The target is the ribonuclease P protein component from Candidatus Berkelbacteria: MLKNIHRLRKSREIQRVFQKGKQTRSQNFIIRYLPSRNQVSRFAFVVGTKVDKRATRRNALKRQMREVVRKNLEKVPAGFDIIIIGNKIPNWPIEQKKIVDELGKLLLSLH

The starting design is a 73-residue helical minibinder: SEEEEMREIFQRAAKAAGNPEEVFELLAMMAKKFGPKKLLRFGASYFETNKVSEEVAMLFDVFMDEAEEEEEE

The two are predicted to dock like this:
Amino acid sequence: MLKNIHRLRKSREIQRVFQKGKQTRSQNFIIRYLPSRNQVSRFAFVVGTKVDKRATRRNALKRQMREVVRKNLEKVPAGFDIIIIGNKIPNWPIEQKKIVDELGKLLLSLH
Amino acid sequence: SEEEEMREIFQRAAKAAGNPEEVFELLAMMAKKFGPKKLLRFGASYFETNKVSEEVAMLFDVFMDEAEEEEEE
């Protein structure tokens, strides 16, 4: 469970990450990120509508993405506002190990 | 018509890709006037038939994700 202090929710702050932030990507994920004045990093999780039209399936992937962040939180660089976008999703069943490896590597490389 | 109005606003949003605030304002105006369900359906159709930048597509997905969360709360 990801604590409230790590949640990026305000539309204006999300807009700022898009306007001024950097981007990195992998096969299945895009990360937009921007240094912030906060000492802890904050995250927004998005799954594109092209990935699946069903909201329940998109929400299931978002939960998996949040779990990856929660488990790696101490290793993620501090002080960033981060938007994680699921761009292409494997078919069911979704292998958590592939999500962990791919997304975890991206998160540990932010600078 | 409703469709023509939404198409015109999406064209403006596509031109505003470098200004996320303007894109979100246009999407919010459409969501308020037409409802988030019509916006999602029209946007999905628009992106299939028109080439838009990856930036605009991502902003749309972020906006719709926020709108879905607000409805659930």

The site on the target includes a helix carrying I14, Q15 and F18, and strands carrying I30, V46 and I85. Around these lie positively charged residues such as R9, R25, R32 and K62, and a loop containing G48 and T49. The binder meets this surface mainly with helix 4, helped by helix 2.

Nothing here has been measured: all structures and outcomes are computed predictions. Each design is made from, and compared with, the best one so far, called the template. Substitutions always refer to the binder.

Q: How do E55K and D61E together compare with the starting design? In helix 4, E55 forms a salt bridge with target R32, while D61 rests on target G48 and hydrogen-bonds to T49.

A: The pair probably underperforms, so the template stays. No reliable bound structure emerges. Lysine may be repelled by R32, and the longer glutamate may fit the loop poorly, but either substitution could be responsible.

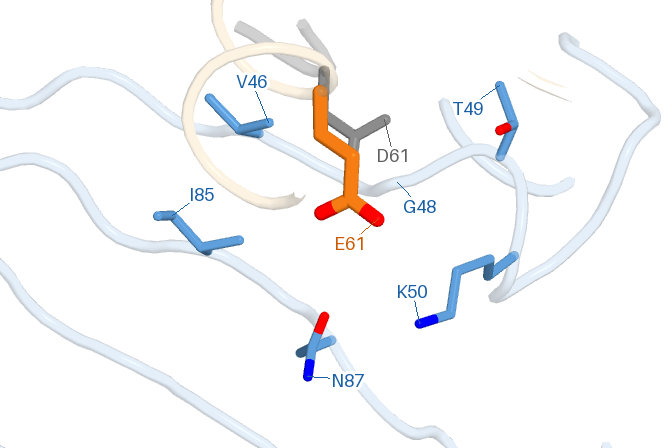
D61E near target G48, T49 and K50, with the old side chain in gray, the new one in orange and target residues in blue. These views use one predicted model apiece and draw its polar contacts as dashes; some don't hold up in repeat predictions, and the text doesn't count them.

Q: Does V62A make the binder stick better? This helix 4 valine packs against target F18 and V46.

A: No, predicted binding is far worse, and the valine stays. The model cannot place the variant with confidence. With its present neighbors, position 62 may need valine's extra carbons to hold the hydrophobic contact together.

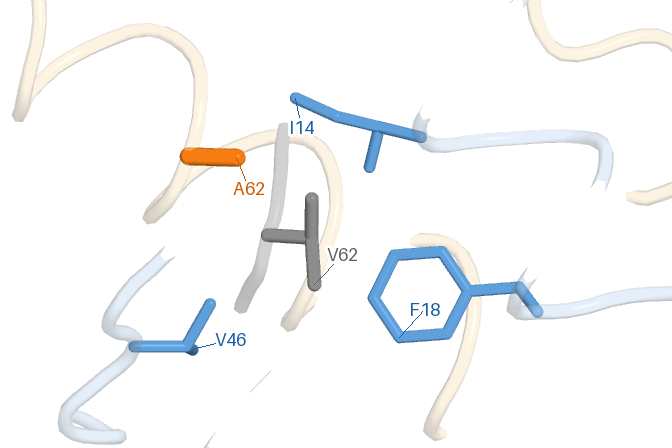
V62A with target I14, F18 and V46.

Q: Would E21N be worth keeping? E21, in helix 2, only grazes target Q15.

A: Not especially; predicted binding barely changes, and it is set aside. Asparagine grazes Q15 too, which suggests that the charge here contributes little in this template.

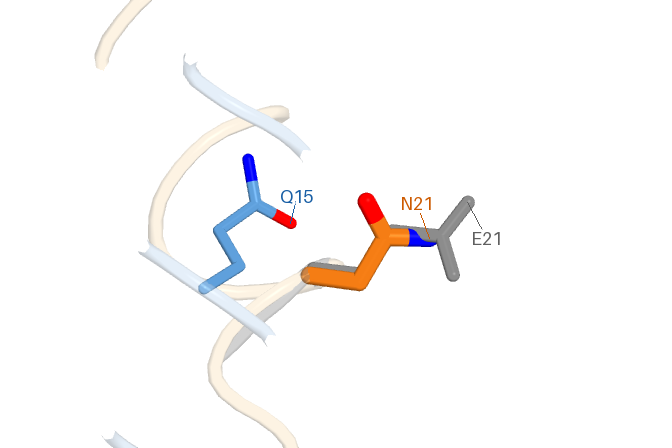
E21N beside target Q15.

Q: How does L40I affect the binder? L40 sits in helix 3, in slight contact with target T49.

A: It probably falls far short of the template and is dropped. The bound position becomes uncertain, which so small a contact does not explain. Isoleucine branches closer to the backbone and might disturb the binder's own helical packing.

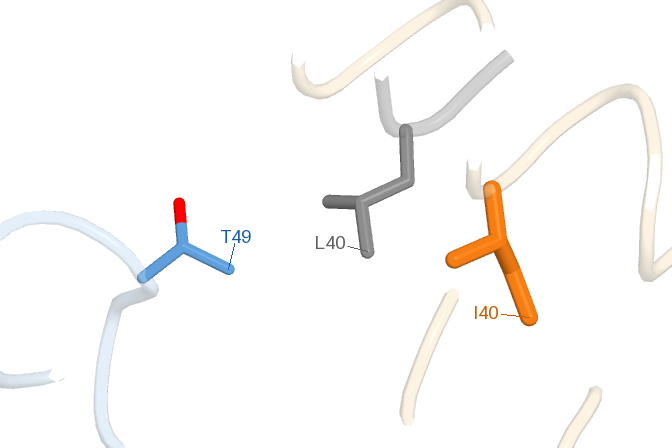
L40I beside target T49.

Q: Does F24A strengthen the grip? In helix 2, F24 lies against target Q15.

A: No, binding is expected to be much worse, so F24 remains. No dependable complex is predicted. Alanine removes a broad aromatic surface that likely covers Q15 and may also brace the binder's helices.

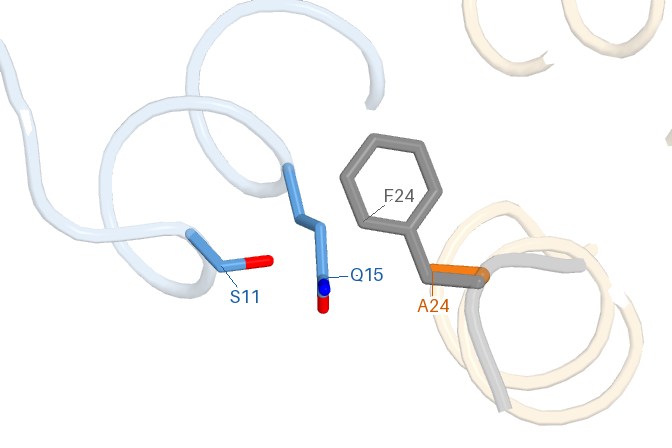
F24A laid onto the template's pose, with target S11 and Q15.

Q: Would E21S be worth adopting, in place of the helix 2 glutamate that brushes target Q15?

A: Not really; computed binding is about the same, and the template is unchanged. Serine also just reaches Q15. Together with asparagine, it suggests that this position tolerates smaller, neutral polar residues.

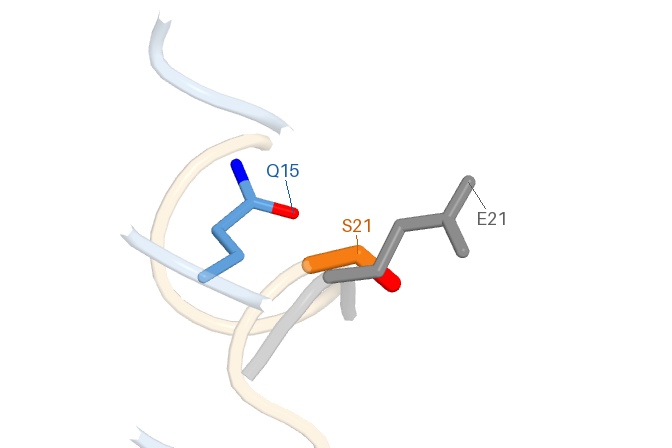
E21S beside target Q15.

Q: How does D65T measure up? In helix 4, D65 packs on target V46 and forms a salt bridge with target K62.

A: It probably outperforms the template and takes its place. T65 keeps the V46 contact but loses the salt bridge, while binder E73 gains one with target R9. Threonine's methyl group plausibly suits a valine neighbor better than a carboxylate, which is costly to shield from water.

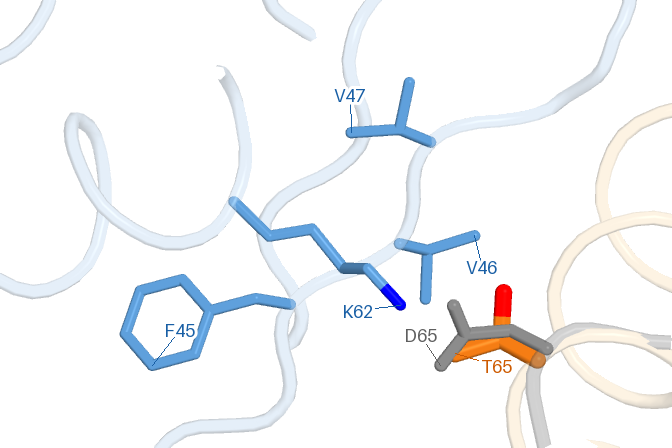
D65T with target F45, V46, V47 and K62.

Q: Does A44S help the binder hold on? This helix 3 alanine is at the very edge of contact with target T49.

A: No, predicted binding stays roughly where it was, so A44 is retained. Serine makes a hydrogen bond to T49, but the bridge from binder E73 to target R9 disappears. The two effects may cancel, or both may be minor.

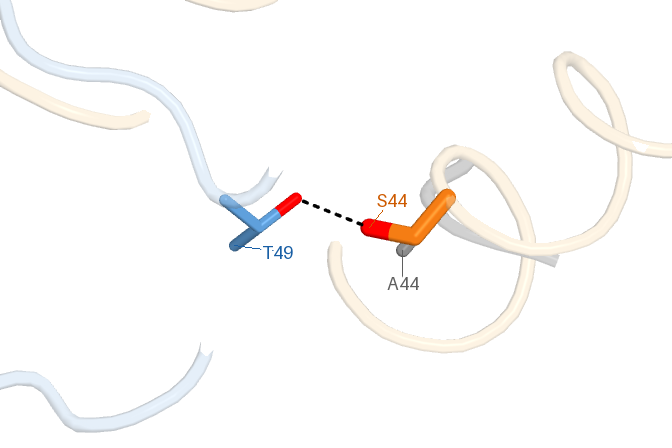
A44S beside target T49.

Q: Is G18S worth keeping? Binder G18 lies in a loop and has no consistent contact with the target.

A: Not particularly; the prediction hardly moves, and glycine stays. Serine finds no lasting partner either, and the loop seems to accept both.

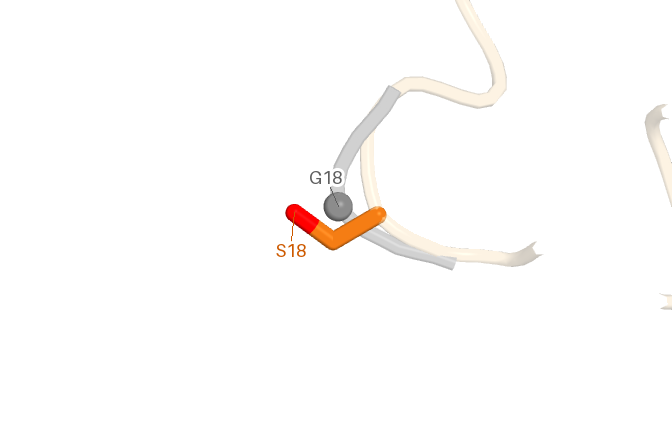
Close-up of G18S, with no target residue near enough to draw.

Q: What do M58L and E66W do together? In helix 4, M58 packs against target F18, I30 and I85, and E66 against target I14.

A: They probably beat the template, and both are carried forward. L58 keeps the same partners. W66 packs on target S11 and I14 and hydrogen-bonds to the backbone of R9, while binder E55 now also touches target F18.

Leucine may fill the hydrophobic patch with less flexibility than methionine, and tryptophan offers both a wide ring and an NH donor. Neither is tried alone, so the credit belongs to the pair.

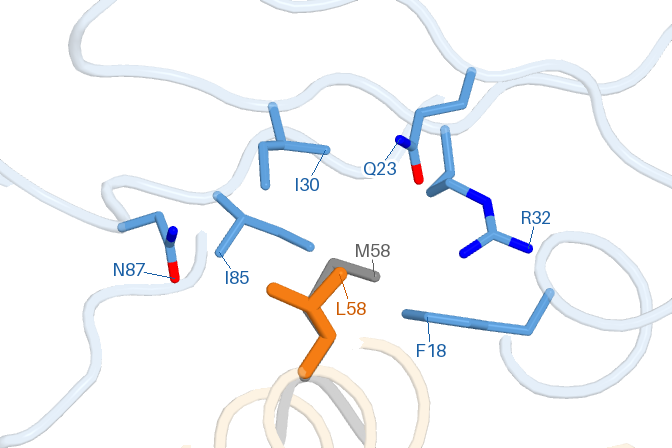
M58L with target F18, I30 and I85 among its neighbors.

Q: Does Q11K tighten binding? Binder Q11, in helix 1, makes no regular contact with the target.

A: No, modelled binding is essentially level, and the substitution is left out. Lysine also stays clear, so its charge is probably too distant from the positive site to matter.

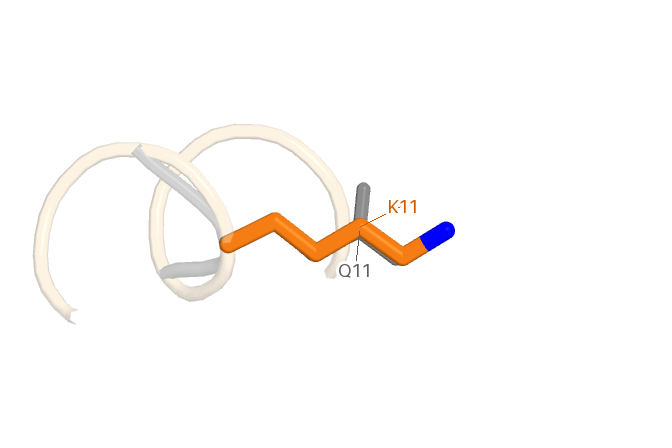
Close-up of Q11K, with no target residue in drawing range.

Q: Would L58A be a useful addition? The helix 4 leucine sits against target F18, I30 and I85.

A: No, predicted binding declines sharply, and leucine stays. The variant has no convincing bound arrangement. Methionine and leucine both reach this patch, whereas alanine would likely leave a cavity.

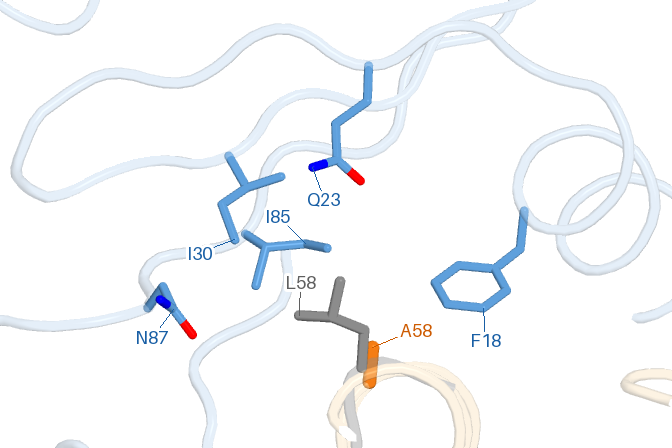
L58A with target F18, Q23, I30, I85 and N87.

Q: How does E69Y compare with the template? Toward the end of helix 4, E69 forms salt bridges with target K62 and R66.

A: It probably does worse and is not kept. Tyrosine instead hydrogen-bonds to target R7 and R9 and packs against R9. These contacts apparently do not repay the lost charge pairing.

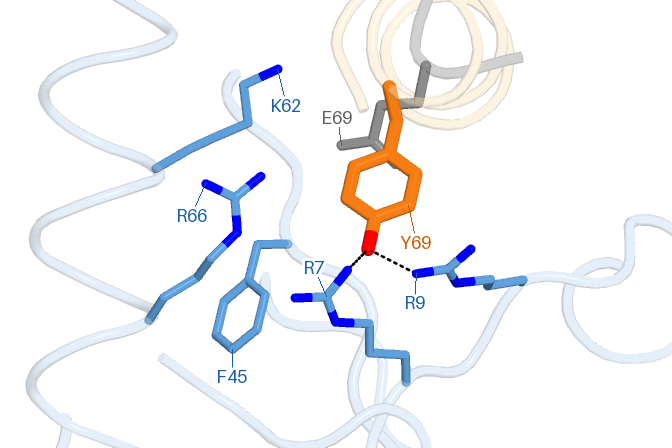
E69Y with target R7, R9, K62 and R66.

Q: Does A13I make the binder stick better? A13 belongs to helix 1 and has no persistent target contact.

A: Yes, predicted binding improves, and this becomes the template. I13 has no persistent target contact either, so the interface offers no explanation. A larger hydrophobic side chain might steady the binder's own fold.

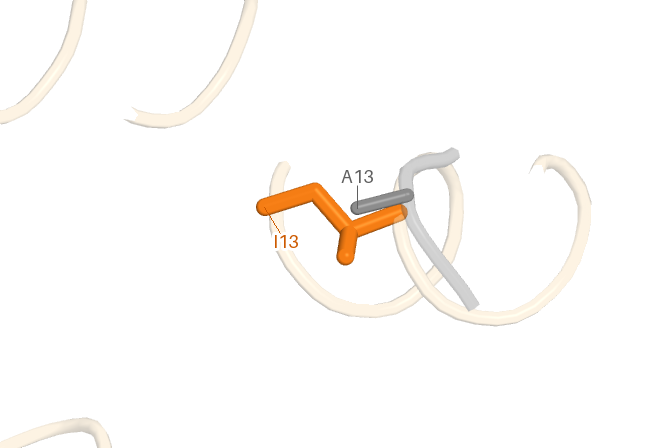
Close-up of A13I, with no target residue close enough to show.

Q: Would V62A be worth adopting now that the template carries A13I, M58L, D65T and E66W? The valine still packs on target F18 and V46.

A: Yes, binding is predicted to improve, and the alanine is kept. A62 touches the same residues, while binder E55 loses its contact with target F18.

This very substitution was strongly unfavorable in the starting design. Perhaps L58, T65 and W66 now secure the interface well enough that a smaller residue lets the helix settle more comfortably. Which earlier change makes the difference is unresolved, but the preferred size clearly depends on context.

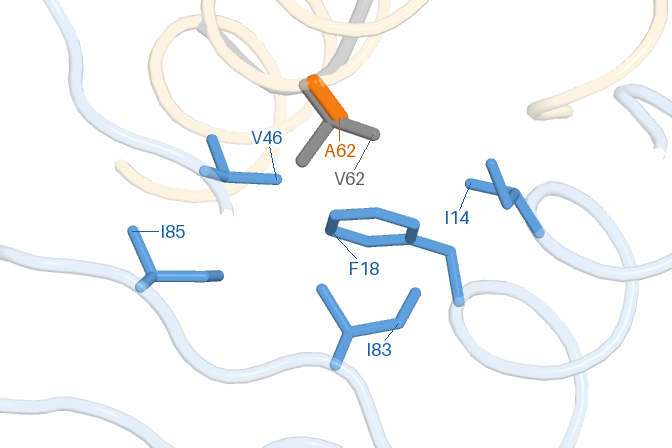
V62A with target I14, F18, V46, I83 and I85.

Q: How do L40M and L59M fare together? L40 in helix 3 now packs on target T49, and L59 in helix 4 on target F18.

A: They probably match the template, which remains as it is. Both methionines keep those partners, and binder F24 gains contact with target I14. Methionine, like leucine, is hydrophobic and unbranched near the backbone, which may be why position 40 accepts it here, although isoleucine did poorly in the starting design.

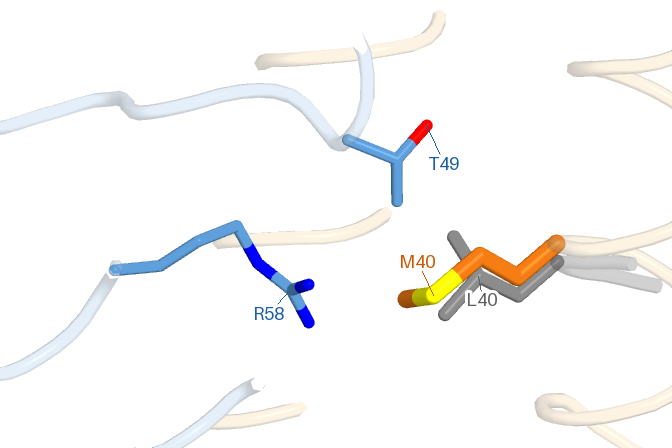
L40M with target T49 and R58.

The best design overall carries A13I, M58L, V62A, D65T and E66W. It is predicted to bind far better than the start, with a confidently modelled interface: SEEEEMREIFQRIAKAAGNPEEVFELLAMMAKKFGPKKLLRFGASYFETNKVSEEVALLFDAFMTWAEEEEEE

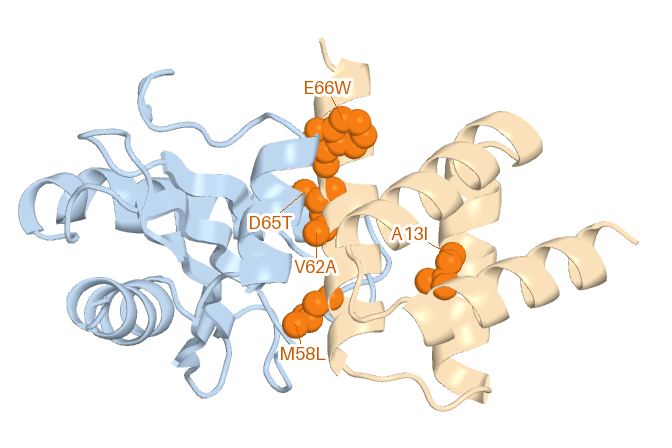
The whole final complex, with the target in pale blue, the binder in pale orange and side chains that differ from the start as orange spheres.

For this target, the predictions favor a hydrophobic center on helix 4. Position 58 needs a substantial side chain such as leucine against target F18, I30 and I85, with L59 alongside. Threonine at 65 suits target V46, and tryptophan at 66, favored together with L58, covers target S11 and I14. Position 62 prefers alanine in the improved design but valine in the original. Outside that helix, binder P20 and F24 lie on the target's Q15 helix, L40 meets target T49, and isoleucine at 13 helps without a steady contact.

Around that center, the best model pairs acidic binder residues with the target's positive charges: E54 with R25, E55 with R32, E69 with K62 and R66, E73 with R9, and E21 with R12. Not every such charge is needed, since position 21 tolerated neutral residues earlier and position 65 does better with one.

The predictions argue against alanine at 24 or 58, isoleucine at 40, tyrosine at 69, and E55K combined with D61E. They also caution against judging a substitution by its new hydrogen bonds alone, or assuming that its effect carries over from one template to another.